# Exploring a minibinder for a Gilliamella peptidase M15A domain protein

The target is the Peptidase M15A C-terminal domain-containing protein from Gilliamella.

Target sequence: MKLTEHFTLEEFTRSTTATRLKIDNHVPDELMVNIYLTANKLESVREVLAHPIIITSGYRCPALNNQVGGSQTSAHTKGLAVDFHCAYGNPKQICQRLIMADVEFDKIIQEYNQWVHIEFSHINQRRRVLTAVKQNGKTIYLPGLI

Starting binder sequence: MTRRLRLAKLLARYLHRISGLSRRELIRLGAGDGFDPADLAAYRALSPDDRRAIREMASPEQRAAFERYRSVRER

Predicted structure:
Amino acid sequence: MKLTEHFTLEEFTRSTTATRLKIDNHVPDELMVNIYLTANKLESVREVLAHPIIITSGYRCPALNNQVGGSQTSAHTKGLAVDFHCAYGNPKQICQRLIMADVEFDKIIQEYNQWVHIEFSHINQRRRVLTAVKQNGKTIYLPGLI
Amino acid sequence: MTRRLRLAKLLARYLHRISGLSRRELIRLGAGDGFDPADLAAYRALSPDDRRAIREMASPEQRAAFERYRSVRER
Repeated sequence: MKLTEHFTLEEFTRSTTATRLKIDNHVPDELMVNIYLTANKLESVREVLAHPIIITSGYRCPALNNQVGGSQTSAHTKGLAVDFHCAYGNPKQICQRLIMADVEFDKIIQEYNQWVHIEFSHINQRRRVLTAVKQNGKTIYLPGLI
Repeated sequence: MTRRLRLAKLLARYLHRISGLSRRELIRLGAGDGFDPADLAAYRALSPDDRRAIREMASPEQRAAFERYRSVRER
């Protein structure tokens, strides 16, 4: 199902983890407003990066979120976040480009030099910038882009 | 597309335009120049039943965004 010009519902819900564990990662009807909002915000991100956005994790139902170790307050469970990569560059380069372009986001995270997490809000976009690193086997969230 | 999904899409387009804006930007948007004309026409064409359905489907956070925009327009 097409959400916006470049994004489909399937891109938000597909998960190899969900398929392997037989988890139904269906978006509840009450969250579809959030999914459409996120897709609209991502159109601006895609325009700035000038390359397709490859979503690796979008919506996560509570069961899927638990399996991947997400926090119980994760924006993924509300349909307000995606993890992605893009041929524009590495995660740090992507984050720098979006910050410099004044693109709307509530939080952006450079995660492990492997992907970008971006999330959105209904009211104010706070533009928080974090970097996730592994330290002694644990995730540490550092302020700023590192 | 179901009626509920059509209304969700329209609500999301509206929230997209009003979310993240400063008070000054919301005042400018209220002057009518910033909305996509097709979205505005679709919103104005909603039946009373559709308008009630949008209000009922909106989450507390989504309603807060509406009230913030509405309060700017009324002043």

All structures and binding effects described here are computed predictions, not laboratory measurements.

## Helix 1 and the loop that follows

Does G20Y+A65L reduce the binder's predicted affinity, given that Gly20 makes a backbone hydrogen bond with target Ile123 and Ala65 rests on target His122? Yes, sharply. No reliable complex emerges, and the starting design remains the parent. The loop may need glycine's flexibility, or leucine may crowd His122, but the effects cannot be separated.

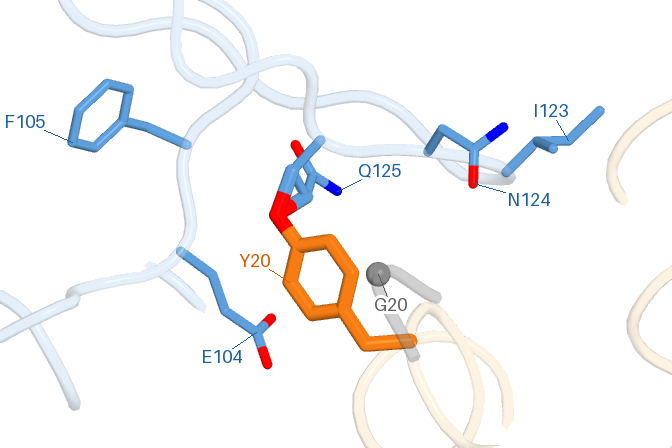
G20Y, with the old residue in gray, the new one in orange, and target Glu104, Phe105, Ile123, Asn124 and Gln125 in blue. Dashes in these pictures mark polar contacts in a single prediction; the discussion ignores those that don't recur across predictions.

Binder Ala8, in helix 1, lies against target Val33 and Tyr36. Is the A8P mutant predicted to bind more tightly than the parent? No, far less tightly. Its placement becomes uncertain, probably because proline lacks the backbone NH that helps hold a helix together.

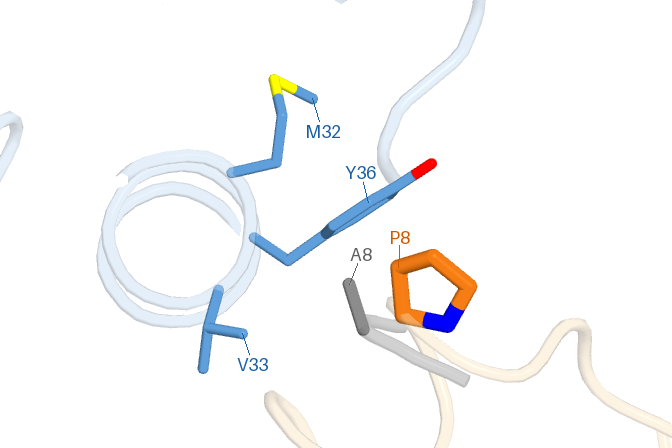
A8P laid onto the parent's pose, beside target Met32, Val33 and Tyr36.

Does L5F+A8Q, which changes that alanine and the leucine touching target Met1 and Met32, tighten modelled binding? No; binding is weaker. Phe5 keeps only Met1. Gln8 retains alanine's partners and hydrogen-bonds to target Asp29, but binder Ala12 loses target Leu37. The new polar bonds may not repay the lost packing.

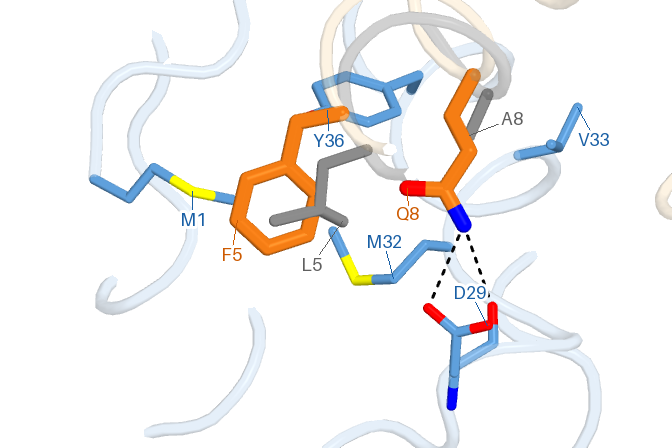
L5F+A8Q near target Met1, Asp29, Met32, Val33 and Tyr36.

## Helices 4 and 5 and the loops

Binder Ala53 in helix 4 and Glu67 in helix 5 have no lasting contact with the target. Does A53L+E67D reduce predicted affinity? No, it raises it, and this mutant becomes the parent. Neither new residue engages the target, so contacts do not explain the gain.

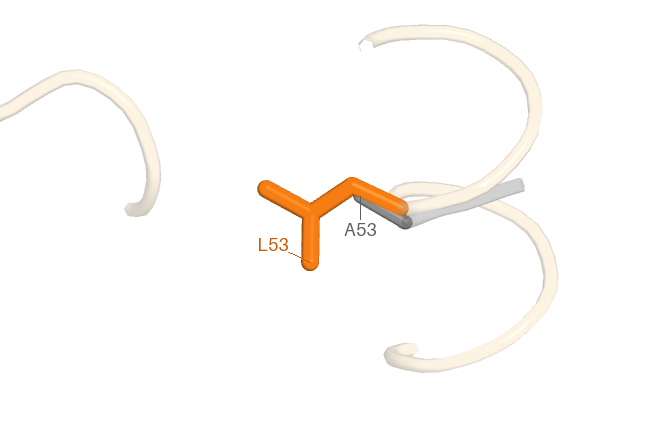
A53L, with no target residue close enough to show.

The binder's loop residue Ser19 hydrogen-bonds to target Lys41 and touches His122, while its Gln62, in helix 5, meets target Val33, Asn34 and His122. Is S19K+Q62H expected to bind more tightly than the parent? No, much less tightly. No convincing pose is found. Lysine may be repelled by target Lys41, although this pair alone cannot assign blame.

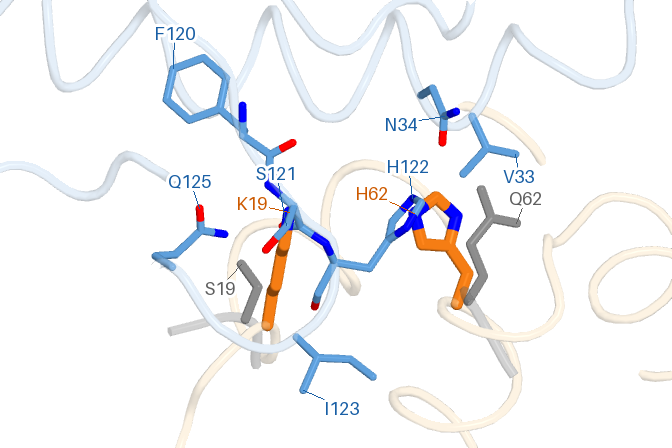
S19K+Q62H laid onto the parent's pose, near target Val33, Asn34, His122 and Gln125.

Does A31G, at a binder loop position with no steady target partner, strengthen predicted binding? No, binding is essentially unchanged, and the parent stays. Gly31 also stays clear of the target, suggesting that the lost methyl group matters little.

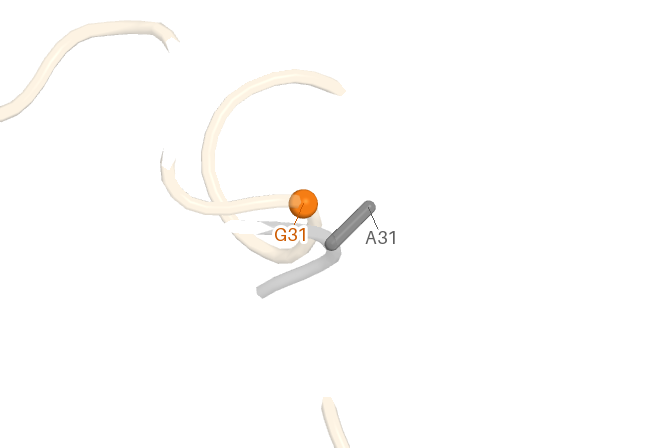
A31G, with no target residue within drawing range.

## Around target Met1, Tyr36 and Ile123

Binder Leu5 sits against target Met1 and Met32, and binder Ala64 only grazes target Ile123. Does L5Q+A64L lower computed affinity? Yes, it does. Leu64 now packs against Ile123, but Gln5 merely brushes target Met1 and Tyr36. Losing the nonpolar fit to the methionines plausibly outweighs the added contact.

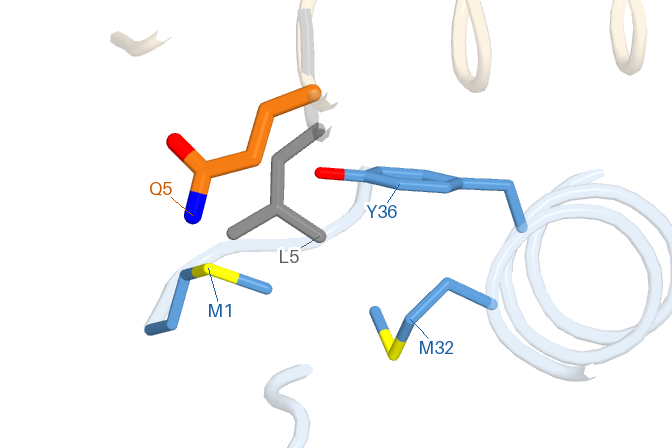
L5Q beside target Met1, Met32 and Tyr36.

Binder Leu26, in helix 2, has no regular target contact in this parent. Is L26R predicted to bind more tightly? No, less tightly. Arg26 hydrogen-bonds to target Asn124 and binder Glu61 gains target Ile123, so the contacts do not account for the decline. Leucine may help support the binder's own fold.

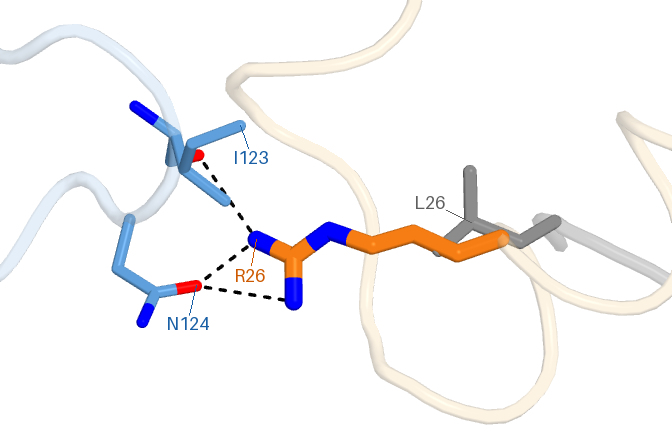
L26R beside target Ile123 and Asn124.

Binder Ala12 nestles against target Tyr36 and Leu37, and binder Glu61 against target His122. Does A12E+E61D improve modelled binding? No; binding is far weaker, with no dependable pose. Forcing a charged glutamate into a snug nonpolar site is a likely cause, though the shorter Asp61 may contribute.

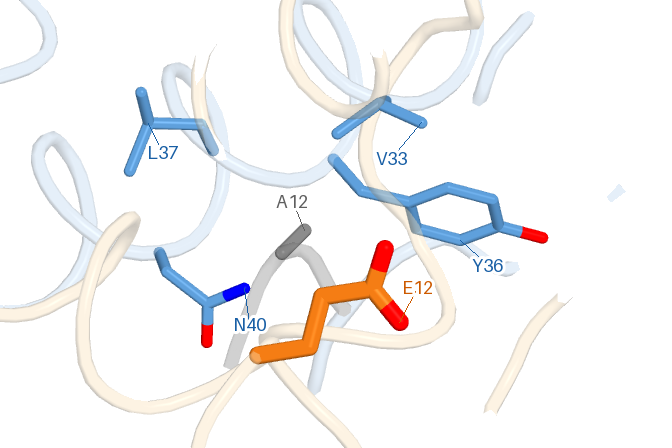
A12E laid onto the parent's pose, among target Val33, Tyr36, Leu37 and Asn40.

## The target's His122 loop and the binder's supporting positions

Binder Gln62 touches target Val33 and His122 and hydrogen-bonds to Asn34 and His122. Does Q62H alone reduce predicted affinity? No, it raises it, and the replacement joins the parent. His62 bonds to the backbone of target His122 and packs against His122 and Ile123. Binder Leu15 gains target Leu37, and Ser19 gains hydrogen bonds to target Asn124 and Gln125, although binder Glu61 loses His122. The ring seems to seat the binder better along this loop. The result also ties the earlier S19K+Q62H loss to the lysine.

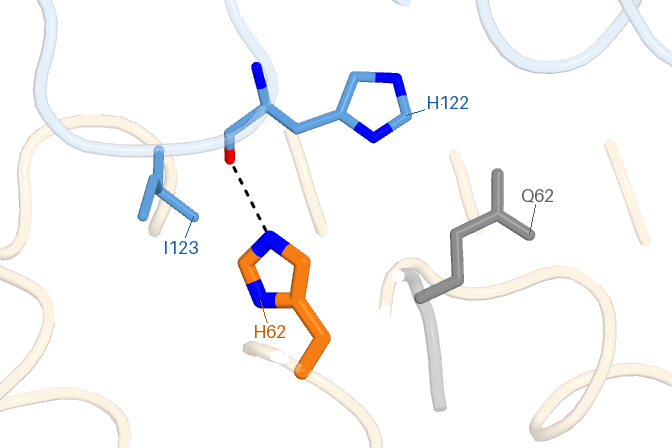
Q62H beside target His122 and Ile123, with the previous binder laid onto the new pose.

Binder Ser19 now engages target Lys41, His122, Asn124 and Gln125, whereas the binder's loop residue Gly32 has no steady partner. Is S19K+G32A expected to bind more tightly than the parent? No, far less tightly. The complex cannot be placed reliably. A long, positive side chain probably cannot reproduce serine's short hydrogen bonds.

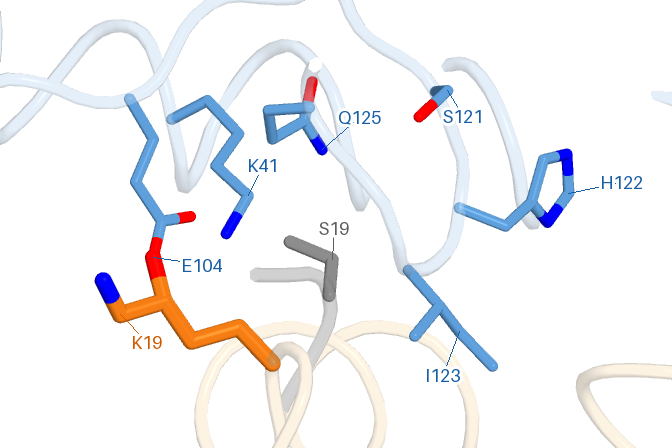
S19K near target Lys41, Glu104, His122 and Gln125.

Does S19K+M57L, which changes the same serine and a helix 4 methionine with no stable target contact, strengthen predicted binding? No; binding is much weaker, again without a trustworthy pose. This fits a poor tolerance for Lys19, but Leu57 could also be responsible.

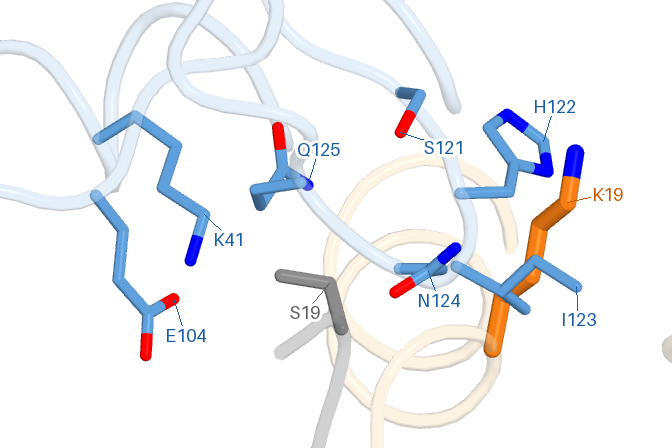
S19K laid onto the parent's pose, near target Lys41, His122, Asn124 and Gln125.

Does M57L alone, replacing only that noncontacting methionine, reduce computed affinity? Yes, greatly. Leu57 just skims target Val33, which hardly explains the loss. Perhaps branched leucine fits the binder's interior less well than flexible methionine.

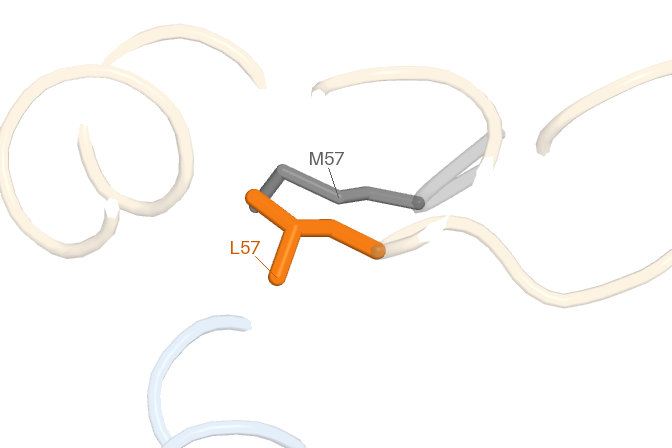
M57L, with no target residue near enough to draw.

Neither binder Gly32 nor Ile54, in helix 4, touches the target consistently. Is G32A+I54M predicted to bind more tightly than the parent? Yes, more tightly, and both replacements are kept. Neither forms a steady target contact. They may stabilize the binder's shape, but neither can be credited individually.

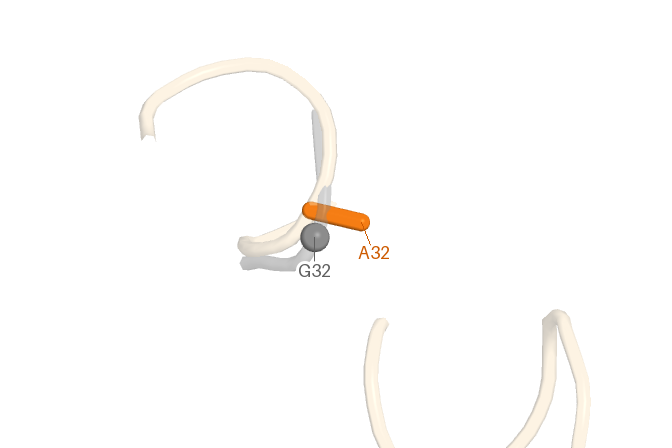
G32A, with no target residue close enough to appear.

## Helix 1 against target Met32, Val33 and Tyr36

Binder Leu5 still meets target Met1 and Met32, and Ala8 meets target Val33 and Tyr36. Does L5F+A8K tighten modelled binding? No; binding is far weaker, and no clear pose emerges. Phe5 allowed a pose alongside Gln8 in an earlier parent, so lysine's length and charge on this nonpolar patch are the likelier problem.

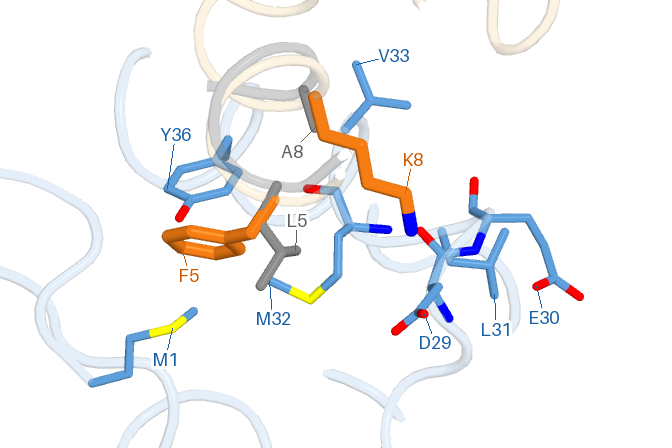
L5F+A8K laid onto the parent's pose, near target Met1, Asp29, Met32, Val33 and Tyr36.

Does A8I, a nonpolar replacement for the alanine facing target Val33 and Tyr36, reduce predicted affinity? Yes, it reduces it. Ile8 keeps both partners and adds target Met32, but binder Leu5, Ala12 and His62 lose their packing against target Met32, Leu37 and His122, respectively. The extra bulk probably props the helix away from the surface.

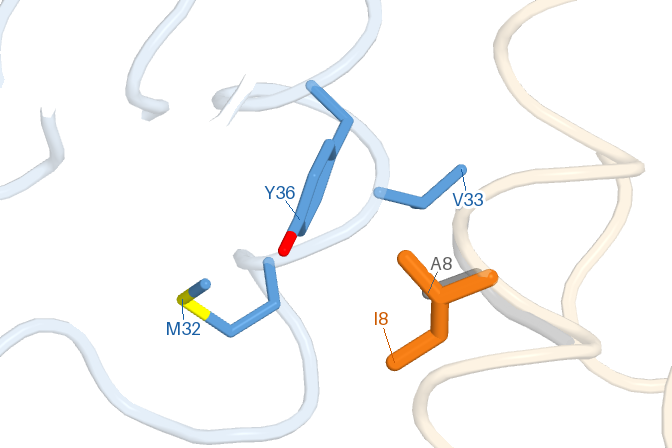
A8I beside target Met32, Val33 and Tyr36.

## The whole interface

The best design carries A53L+E67D, Q62H and G32A+I54M. It is predicted to bind far better than the starting binder, with a confidently modelled interface.

Final sequence: MTRRLRLAKLLARYLHRISGLSRRELIRLGAADGFDPADLAAYRALSPDDRRLMREMASPEHRAAFDRYRSVRER

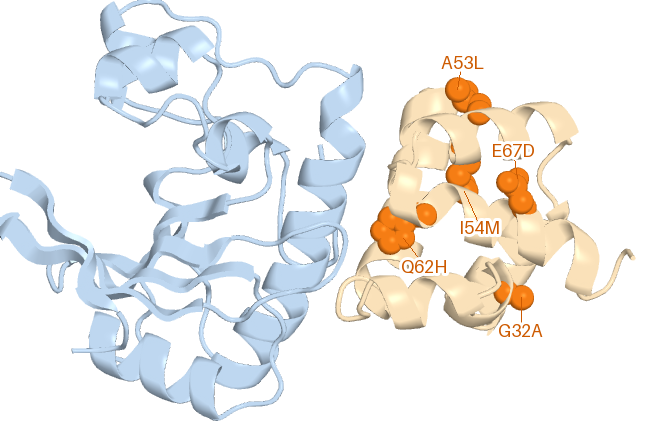
The final complex, with the target in pale blue, the binder in pale orange, and side chains that differ from the start as orange spheres.

What does this target want from a binder? The predictions favor a closely fitting, largely nonpolar face on helix 1: Leu5 against target Met1 and Met32, small alanines at 8 and 12 against the target's Val33, Tyr36 and Leu37 patch, and Leu11 and Leu15 alongside. Binder His16, never varied, hydrogen-bonds to target Lys41.

Along the target loop from His122 to Gln125, they favor a small hydrogen-bonding serine at binder position 19 and histidine at 62. Binder Ser19 and Leu21 pair with the backbone of target Asn124, while binder Arg23, Leu26 and Glu61 surround target Ile123. Away from the interface, they favor keeping Met57 and the two accepted pairs of replacements.

The predictions disfavor proline or bulk at binder position 8, lysine at 19 and arginine at 26. Evidence from paired replacements also cautions, less firmly, against changing Leu5 or Gly20 or putting a charge at 12. Throughout, an added contact appears less valuable than preserving the close fit of the whole interface.